Researcher: How does a small helical binder hold a surface that mixes greasy side chains, positive charges and exposed backbone? That is the problem posed by this site on an RNA polymerase sigma-70 region 4 domain-containing protein from Nocardia.

The target sequence is: MPVVSPVVRVSGDISLVDCPPRSVRLPLPAADVLTAAARGRRPAIAELLRFTRVFVTGYCRAGLGTIRLSDELAVQVCEAVVGGWPAAHAAGRDFLEFAYSTARRAVRVCRYEVPSCSPLTPLTDLQREIVTLRVVLGLSVSETAAALRIPMLEVHRDSGRALKTLSARPHRRIA

The starting binder is: MTKEEFKNLLDFFKSVFEKMGLDFKDVKKEGEKILKESKGEKEVTDAGLLRLFAALRIAFFRN

Predicted complex (target, then binder):
Amino acid sequence: MPVVSPVVRVSGDISLVDCPPRSVRLPLPAADVLTAAARGRRPAIAELLRFTRVFVTGYCRAGLGTIRLSDELAVQVCEAVVGGWPAAHAAGRDFLEFAYSTARRAVRVCRYEVPSCSPLTPLTDLQREIVTLRVVLGLSVSETAAALRIPMLEVHRDSGRALKTLSARPHRRIA
Amino acid sequence: MTKEEFKNLLDFFKSVFEKMGLDFKDVKKEGEKILKESKGEKEVTDAGLLRLFAALRIAFFRN
């Protein structure tokens, strides 16, 4: 169930972006689809793969900054997520947490050779991940909290802090 | 969010898109439209901010 609309006036908070348009993001499959995929049911695997491709592709692009390398990595990560889901599900892991941690690990390995340096904005690493998941990927507060394994209140508060930081000062261009 | 803060946010995402080689023109157009619709106000509404984020996502996934 999306936690979306009504848009209550909560100025500066990203929490108001809880249900992105379907044309940008597919919804997370329901729990029974996740269970069926873990058990090898092919239609459920196909639905999970469609979600996972969009999620992982977006995360890799945001993390690496080059489309070709990012999309190549995303194929490998997506296969690892969908292929590893039966074991992760049996271990009681949340799917978004599993998919996120798998993608993050792969991106961190690749970024070691192509470091992303953003000294212009004093976001914490956590705030950067929250902006990626909430704004770029359009995850809800609850979905973001599940992926990051932090409380929803922290997602809400750090979303607001990140937006305030990004909007409070003119950005300098690197000369 | 003030109009100045909104412009700073636009500039931030413009720099991110430029680093990634992504086209920012449609996002810029939407940002300018939001600012024009906020004429006479000190602040951009939450609805305006949500429109910006939707435009960012559409442009981000366009190749």

Modeller: It has to bury the greasy parts without stranding polar groups. All structures and outcomes here come from computational prediction, with nothing measured. Each trial mutates the parent, the best binder so far.

Researcher: The first trial changes glutamate 5 to aspartate, phenylalanine 12 to valine and phenylalanine 60 to histidine. The originals touch target Ser167, Leu166 and a patch of Gly58, Arg61, Ala62 and Val136, respectively. Will the binder engage more strongly?

Modeller: No, less strongly, by prediction. The binder shifts, and His60 trades that patch for target Leu137. A smaller, more polar ring may cover it poorly.

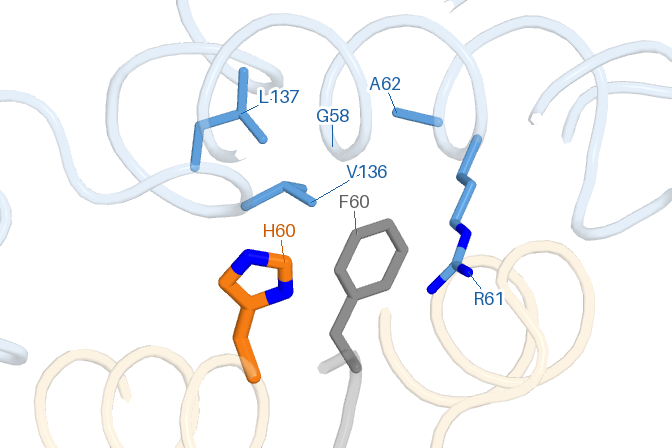
Phenylalanine 60 to histidine near target Gly58, Val136 and Leu137, with the old side chain gray, the new one orange and target residues blue. Only one of the repeated predictions is pictured each time, with dashes for its possible hydrogen bonds; the text goes by what most predictions agree on, which may be fewer bonds.

Researcher: Would asparagine 8 to arginine, methionine 20 to alanine and aspartate 46 to lysine hurt? Asn8 hydrogen-bonds to target Ser167's backbone, Met20 lies against target Arg61 and Gly65, and Asp46 grazes target Leu16.

Modeller: Yes, they are predicted to hurt badly. Arg8 keeps the bond, but Ala20 makes only faint contact and the binder shifts. Losing methionine's reach may contribute.

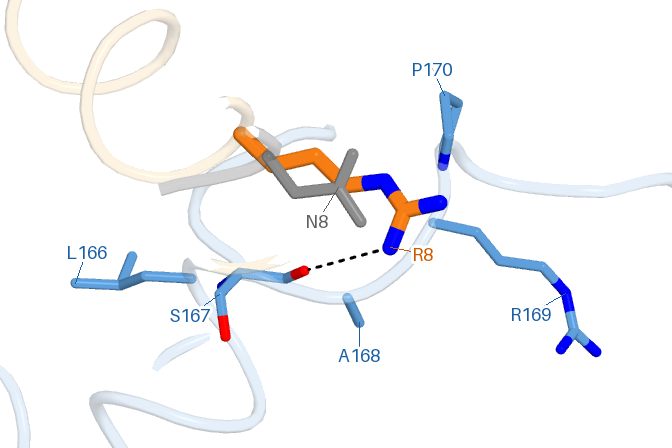
Asparagine 8 to arginine beside target Ser167, Ala168 and Arg169.

Researcher: Explain the effect of glutamate 5 to threonine, phenylalanine 13 to arginine and leucine 50 to methionine. The originals meet target Ser167, Val135 (faintly) and Val17.

Modeller: They sharply erode predicted binding, leaving no reliable placement. Arg13 might bring charge into greasy surroundings.

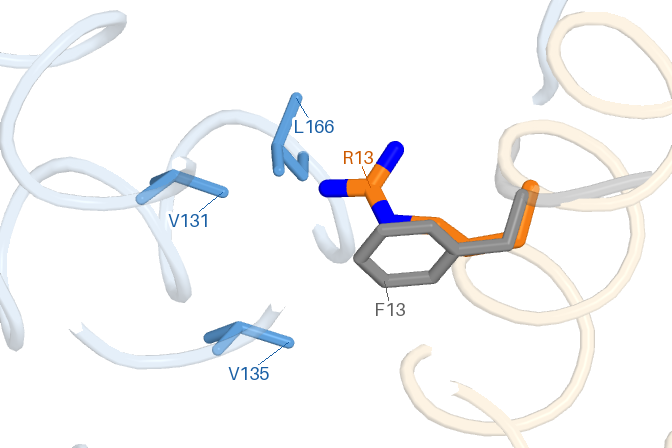
Phenylalanine 13 to arginine, overlaid on the parent's pose, near target Val135 and Leu166.

Researcher: Will glutamate 5 to tryptophan, asparagine 8 to tyrosine and leucine 50 to valine strengthen engagement? Glu5 and Asn8 both meet target Ser167, and Leu50 meets target Val17.

Modeller: No, predicted engagement is far weaker and the placement uncertain. Bulky rings may crowd the area around Ser167.

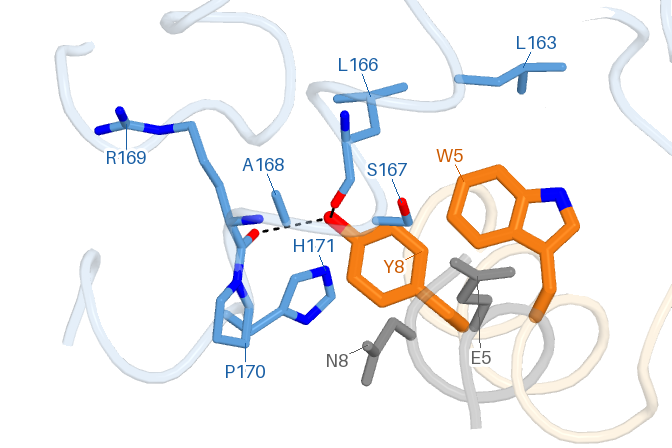
Asparagine 8 to tyrosine and glutamate 5 to tryptophan near target Ser167 and Arg169.

Researcher: Would leucine 9 to alanine, phenylalanine 60 to leucine and asparagine 63 to glutamate hurt? Leu9 touches target Leu163 and Leu166, Phe60 covers the Gly58 patch, and Asn63 brushes target Arg61.

Modeller: Yes, a large loss is predicted, with no settled pose. Shrinking hydrophobic residues on separate helices probably loosens both holds.

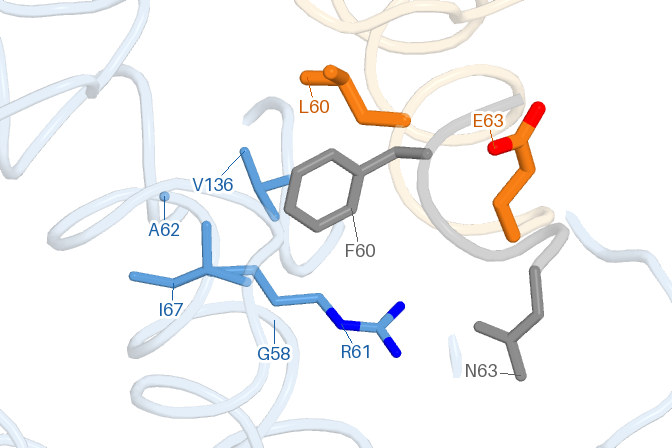
Phenylalanine 60 to leucine and asparagine 63 to glutamate near target Arg61 and Val136.

Researcher: What about glutamate 5 to arginine, phenylalanine 12 to leucine and phenylalanine 53 to asparagine? The originals touch target Ser167, Leu166, and Val135 with Leu163, respectively.

Modeller: Predicted binding falls steeply, and no dependable arrangement emerges. Polar Asn53 plausibly suits its greasy partners poorly.

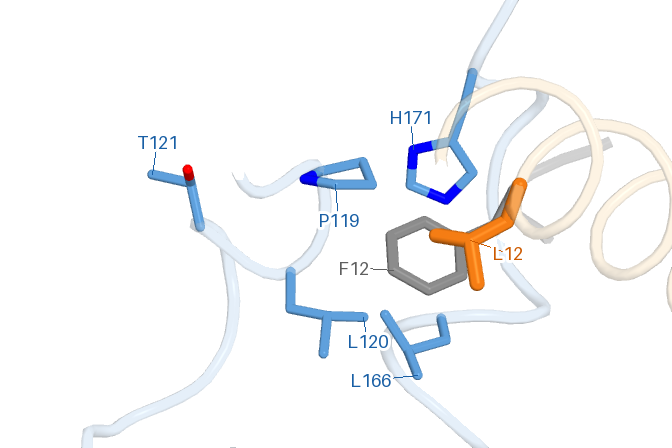
Phenylalanine 12 to leucine near target Leu120 and Leu166.

Researcher: Will phenylalanine 12 to tyrosine, methionine 20 to alanine and leucine 50 to glutamate tighten the hold? The originals rest on target Leu166, Arg61 with Gly65, and Val17.

Modeller: No, it is modelled as weaker. Tyr12 keeps Leu166 and adds target His171, but Ala20 and Glu50 only skim the surface as the binder shifts. Alanine again looks too short.

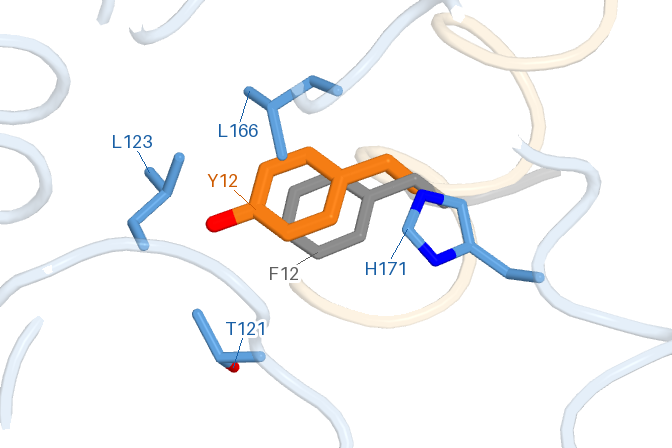
Phenylalanine 12 to tyrosine near target Leu166 and His171.

Researcher: Would asparagine 8 to arginine, phenylalanine 12 to tyrosine and phenylalanine 60 to tryptophan hurt? The originals contact target Ser167 and Arg169, Leu166, and the Gly58 patch.

Modeller: No, they should help, by prediction, and this becomes the parent. The pose shifts, Arg8 adds target Ala168, and Trp60 hydrogen-bonds to target Gly58's backbone. Tryptophan offers a broad ring with a donor NH, which may suit that exposed backbone. Arg8 and Tyr12 each appeared in a losing trial, so their companions seem to matter.

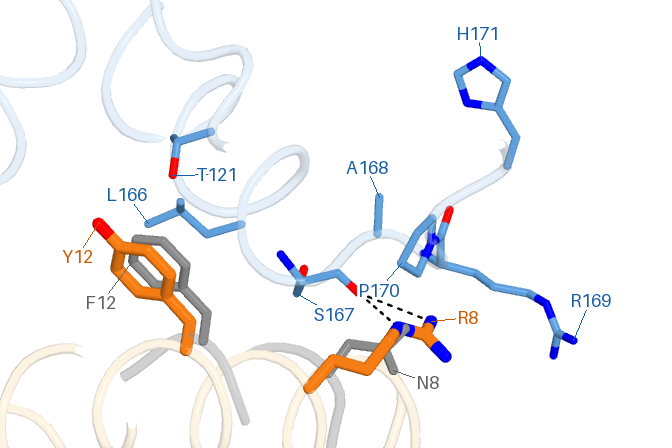
Asparagine 8 to arginine and phenylalanine 12 to tyrosine near target Leu166, Ser167 and Arg169.

Researcher: Explain the effect of lysine 19 to arginine, leucine 50 to glutamate and isoleucine 58 to lysine. Lys19 touches target Cys117, Leu50 now grazes target Leu16, and Ile58 grazes target Ser23 and Val24.

Modeller: They boost predicted binding, and all are carried forward. Arg19 hydrogen-bonds to target Pro119's backbone, Lys58 leans on Val24, and Glu50 remains peripheral. Binder Tyr12 also gains a bond to target Thr121's backbone. A firmer hold on that loop may explain the gain.

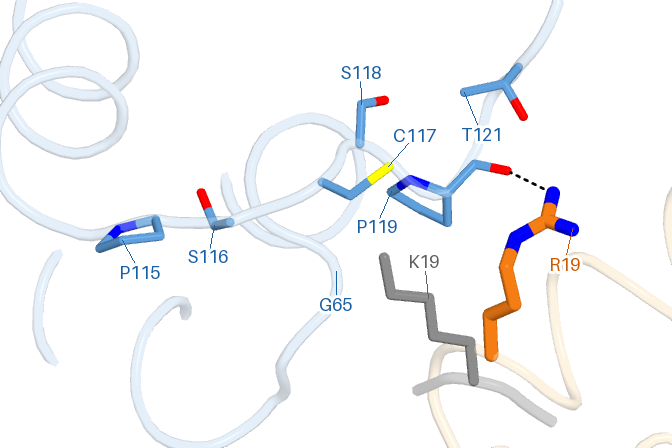
Lysine 19 to arginine near target Cys117 and Pro119.

Researcher: Will glutamate 5 to arginine, lysine 36 to alanine and phenylalanine 61 to glutamine strengthen engagement? Glu5 now forms a salt bridge with target Lys164, Lys36 has no steady partner, and Phe61 covers target Val54, Thr57 and Gly58.

Modeller: Yes, stronger engagement is predicted, making this the parent. Arg5 hydrogen-bonds to target Ser167 and Lys164's backbone, Gln61 bonds to Val54's backbone, and Ala36 stays out of contact. These bonds may outweigh the lost bridge and ring, though no mutation is isolated.

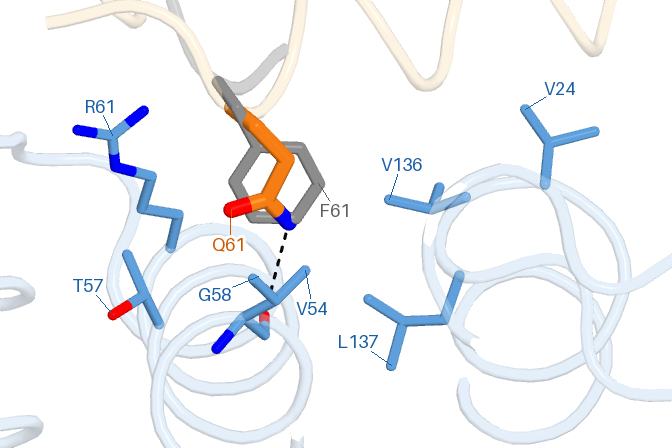
Phenylalanine 61 to glutamine near target Val54, Thr57 and Gly58.

Researcher: Would arginine 5 to glutamate, arginine 19 to tyrosine and methionine 20 to isoleucine hurt? Arg5 bonds to target Lys164 and Ser167, Arg19 now only skims the target's Pro119 loop, and Met20 touches target Arg61, Gly65 and Pro119.

Modeller: Yes, they are predicted to hurt. Tyr19 bonds to target Ser116 and Cys117, and Ile20's backbone to target Ile67. However, Arg5's bonds and Met20's packing vanish, as does binder Gln61's bond, which perhaps costs more.

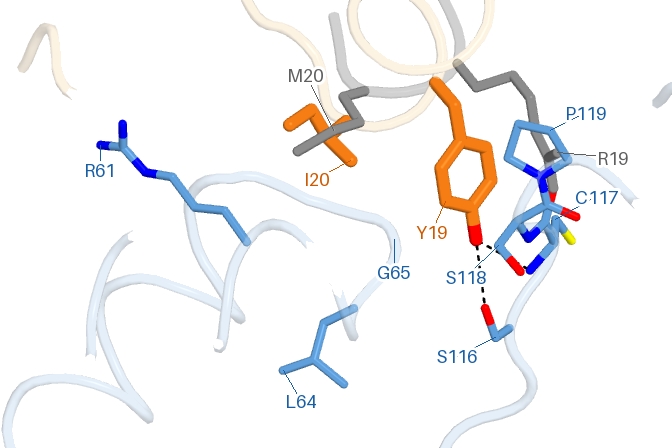
Arginine 19 to tyrosine and methionine 20 to isoleucine near target Arg61, Cys117 and Pro119.

Researcher: What happens with tyrosine 12 to phenylalanine, tryptophan 60 to phenylalanine and glutamine 61 to phenylalanine? The originals hydrogen-bond to the backbones of target Thr121, Gly58 and Val54.

Modeller: Predicted binding erodes severely. The rings still make contact, but those bonds disappear, since phenylalanine's side chain has no donor. Greasy contact alone seems a poor substitute here.

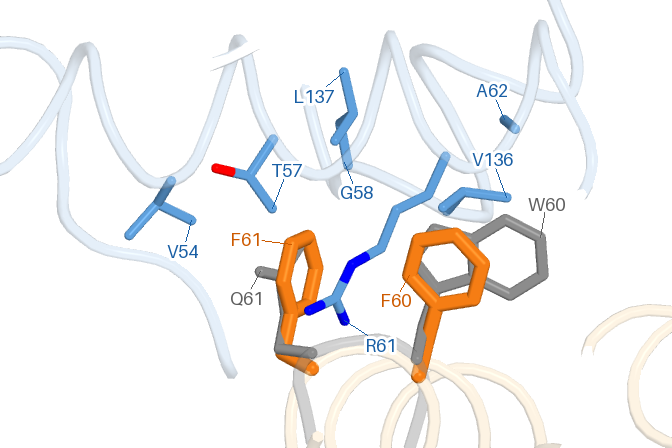
Tryptophan 60 to phenylalanine and glutamine 61 to phenylalanine near target Val54, Gly58 and Val136.

Researcher: Will alanine 54 to phenylalanine, glutamine 61 to leucine and arginine 62 to tyrosine strengthen engagement? Ala54 touches target Val24, Gln61 bonds to target Val54, and Arg62's backbone bonds to target Arg61.

Modeller: No, the prediction is weaker. Phe54 keeps Val24, while Leu61 and Tyr62 rest against target Val54 without the earlier hydrogen bonds, whose loss may be the cause.

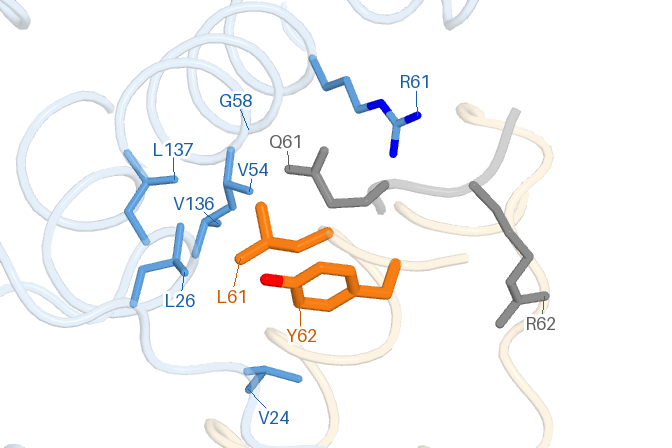
Glutamine 61 to leucine and arginine 62 to tyrosine near target Val54 and Arg61.

Researcher: Would arginine 57 to glutamine, arginine 62 to asparagine and asparagine 63 to glutamate hurt? Arg57 bonds to the backbones of target Arg134 and Val135, Arg62 bonds to target Arg61, and Asn63 brushes it.

Modeller: Yes, a loss is expected. Asn62 keeps its bond, but Gln57 retains Val135 without Arg134, and Glu63 approaches target Asp71. Shorter reach and charge repulsion could both contribute.

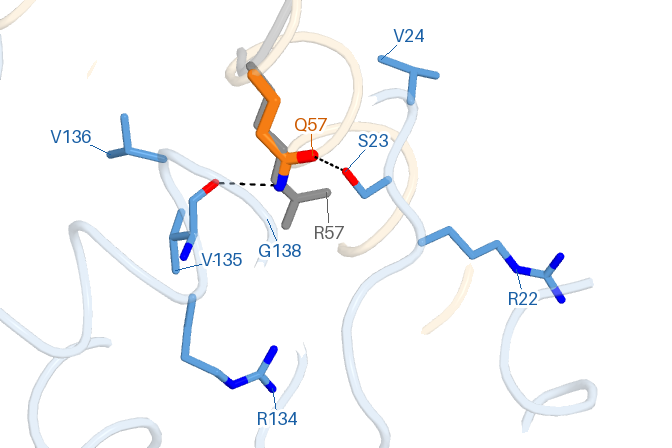
Arginine 57 to glutamine near target Arg134, Val135 and Val136.

Researcher: Explain the effect of tyrosine 12 to isoleucine, tryptophan 60 to isoleucine and arginine 62 to glutamine. The originals bond to target Thr121, Gly58 and Arg61.

Modeller: They greatly erode predicted binding, and the pose becomes uncertain. Isoleucine supplies neither a ring nor a side-chain donor, which probably matters.

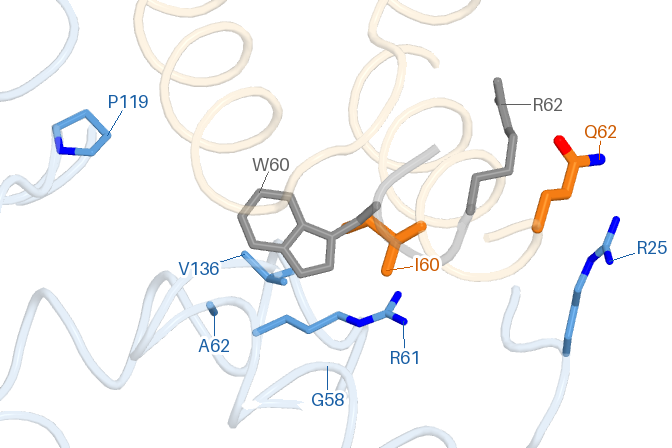
Tryptophan 60 to isoleucine and arginine 62 to glutamine near target Gly58 and Arg61.

Researcher: Will arginine 8 to glutamine, phenylalanine 13 to tyrosine and arginine 62 to glutamate strengthen engagement? Arg8 bonds to target Ser167 while close to positively charged Arg169, Phe13 grazes target Val135, and Arg62 bonds to target Arg61.

Modeller: No, predicted engagement is much weaker, with no trustworthy pose, despite removing that like-charge pairing. The contacts leave the cause unclear.

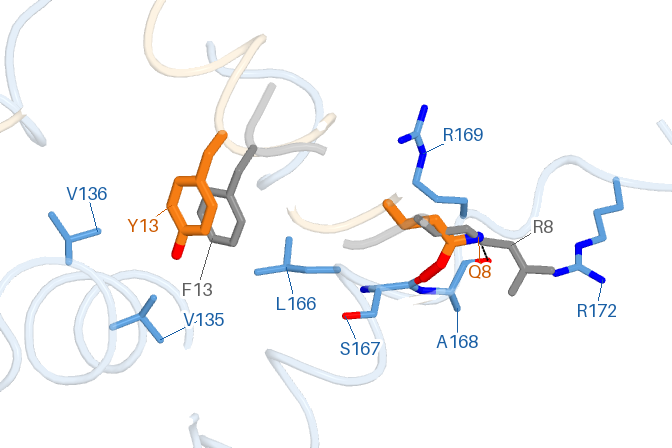
Arginine 8 to glutamine and phenylalanine 13 to tyrosine near target Val135, Ser167 and Arg169.

Researcher: Would arginine 5 to glutamate, tryptophan 60 to phenylalanine and glutamine 61 to tyrosine hurt? The originals bond to target Lys164 and Ser167, Gly58, and Val54.

Modeller: Yes, heavily, by prediction. Glu5 restores the Lys164 salt bridge and Tyr61 keeps the Val54 bond, but the bonds from Arg5 and Trp60's ring are gone. Those donors may matter more than the charge pair.

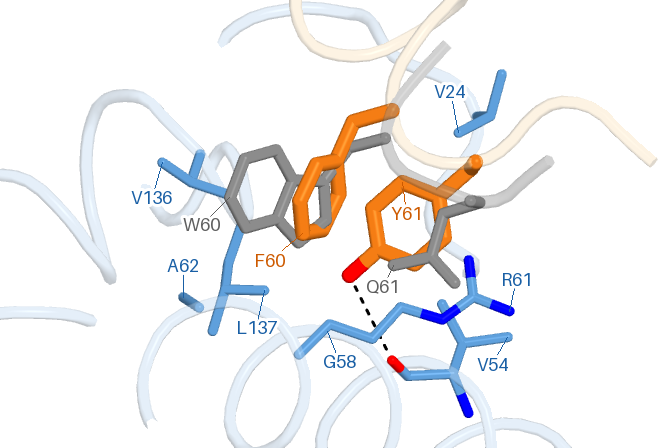
Tryptophan 60 to phenylalanine and glutamine 61 to tyrosine near target Val54, Gly58 and Val136.

Researcher: What about leucine 9 to aspartate, tyrosine 12 to phenylalanine and leucine 22 to phenylalanine? Leu9 touches target Leu163 and Leu166, Tyr12 bonds to target Thr121, and Leu22 meets target Ile67.

Modeller: Predicted binding drops sharply, without a credible placement. Burying aspartate against leucines is probably costly, and the tyrosine hydroxyl is lost too.

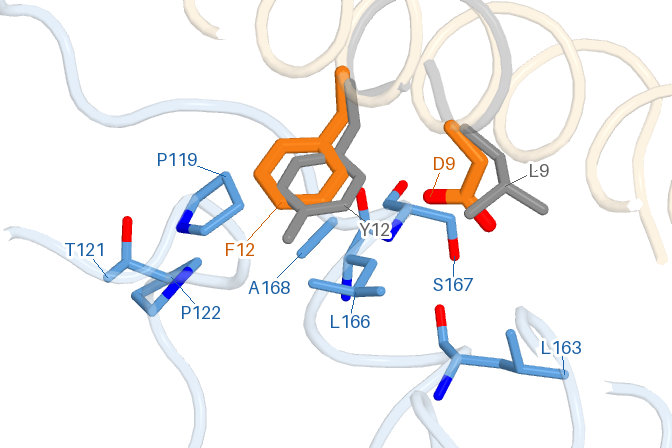
Tyrosine 12 to phenylalanine and leucine 9 to aspartate, overlaid on the parent's pose, near target Thr121, Leu163 and Leu166.

Researcher: Will arginine 8 to methionine, arginine 19 to lysine and asparagine 63 to glutamine strengthen engagement? Arg8 bonds to target Ser167, while Arg19 and Asn63 skim the target's Pro119 loop and Arg61.

Modeller: No, it is modelled as far weaker, with an unresolved pose. Methionine's side chain cannot donate a hydrogen bond, which may contribute.

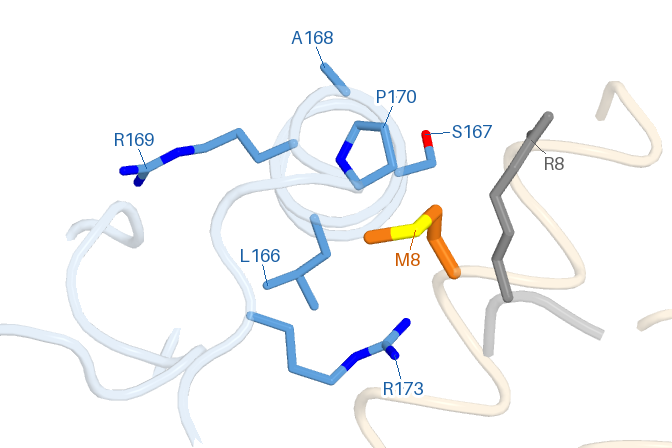
Arginine 8 to methionine near target Ser167 and Arg169.

Researcher: Which design is best overall?

Modeller: The parent from the tenth trial, which is predicted to bind far better than the start and has a confidently modelled interface.

Its sequence is: MTKERFKRLLDYFKSVFERMGLDFKDVKKEGEKILAESKGEKEVTDAGLERLFAALRKAWQRN

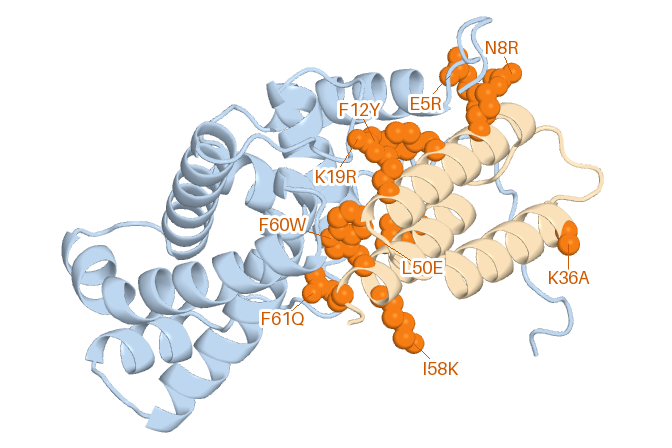
The final complex, with the target pale blue, the binder pale orange and side chains that differ from the start as orange spheres.

Researcher: What does this target want from a binder?

Modeller: The predictions favor hydrophobic packing combined with donors that reach the target's backbone. On the binder's first helix, they favor Leu9 against target Leu163 and Leu166, Met20 against target Arg61 and Pro119, and Tyr12 covering Leu166 while bonding to target Thr121. Long donors, Arg5 and Arg8, hold the area around target Ser167.

On the third helix, they favor Phe53 against target Val135 and Leu163, with Arg57 reaching the backbones of target Arg134 and Val135. Trp60 brings a broad ring and a donor to target Gly58, and Gln61 brings a donor to target Val54.

Because mutations come in groups, each preference is an inference. The predictions argue against shrinking the hydrophobic anchors or making them polar, replacing the donors with purely greasy side chains, and placing a negative charge near target Asp71.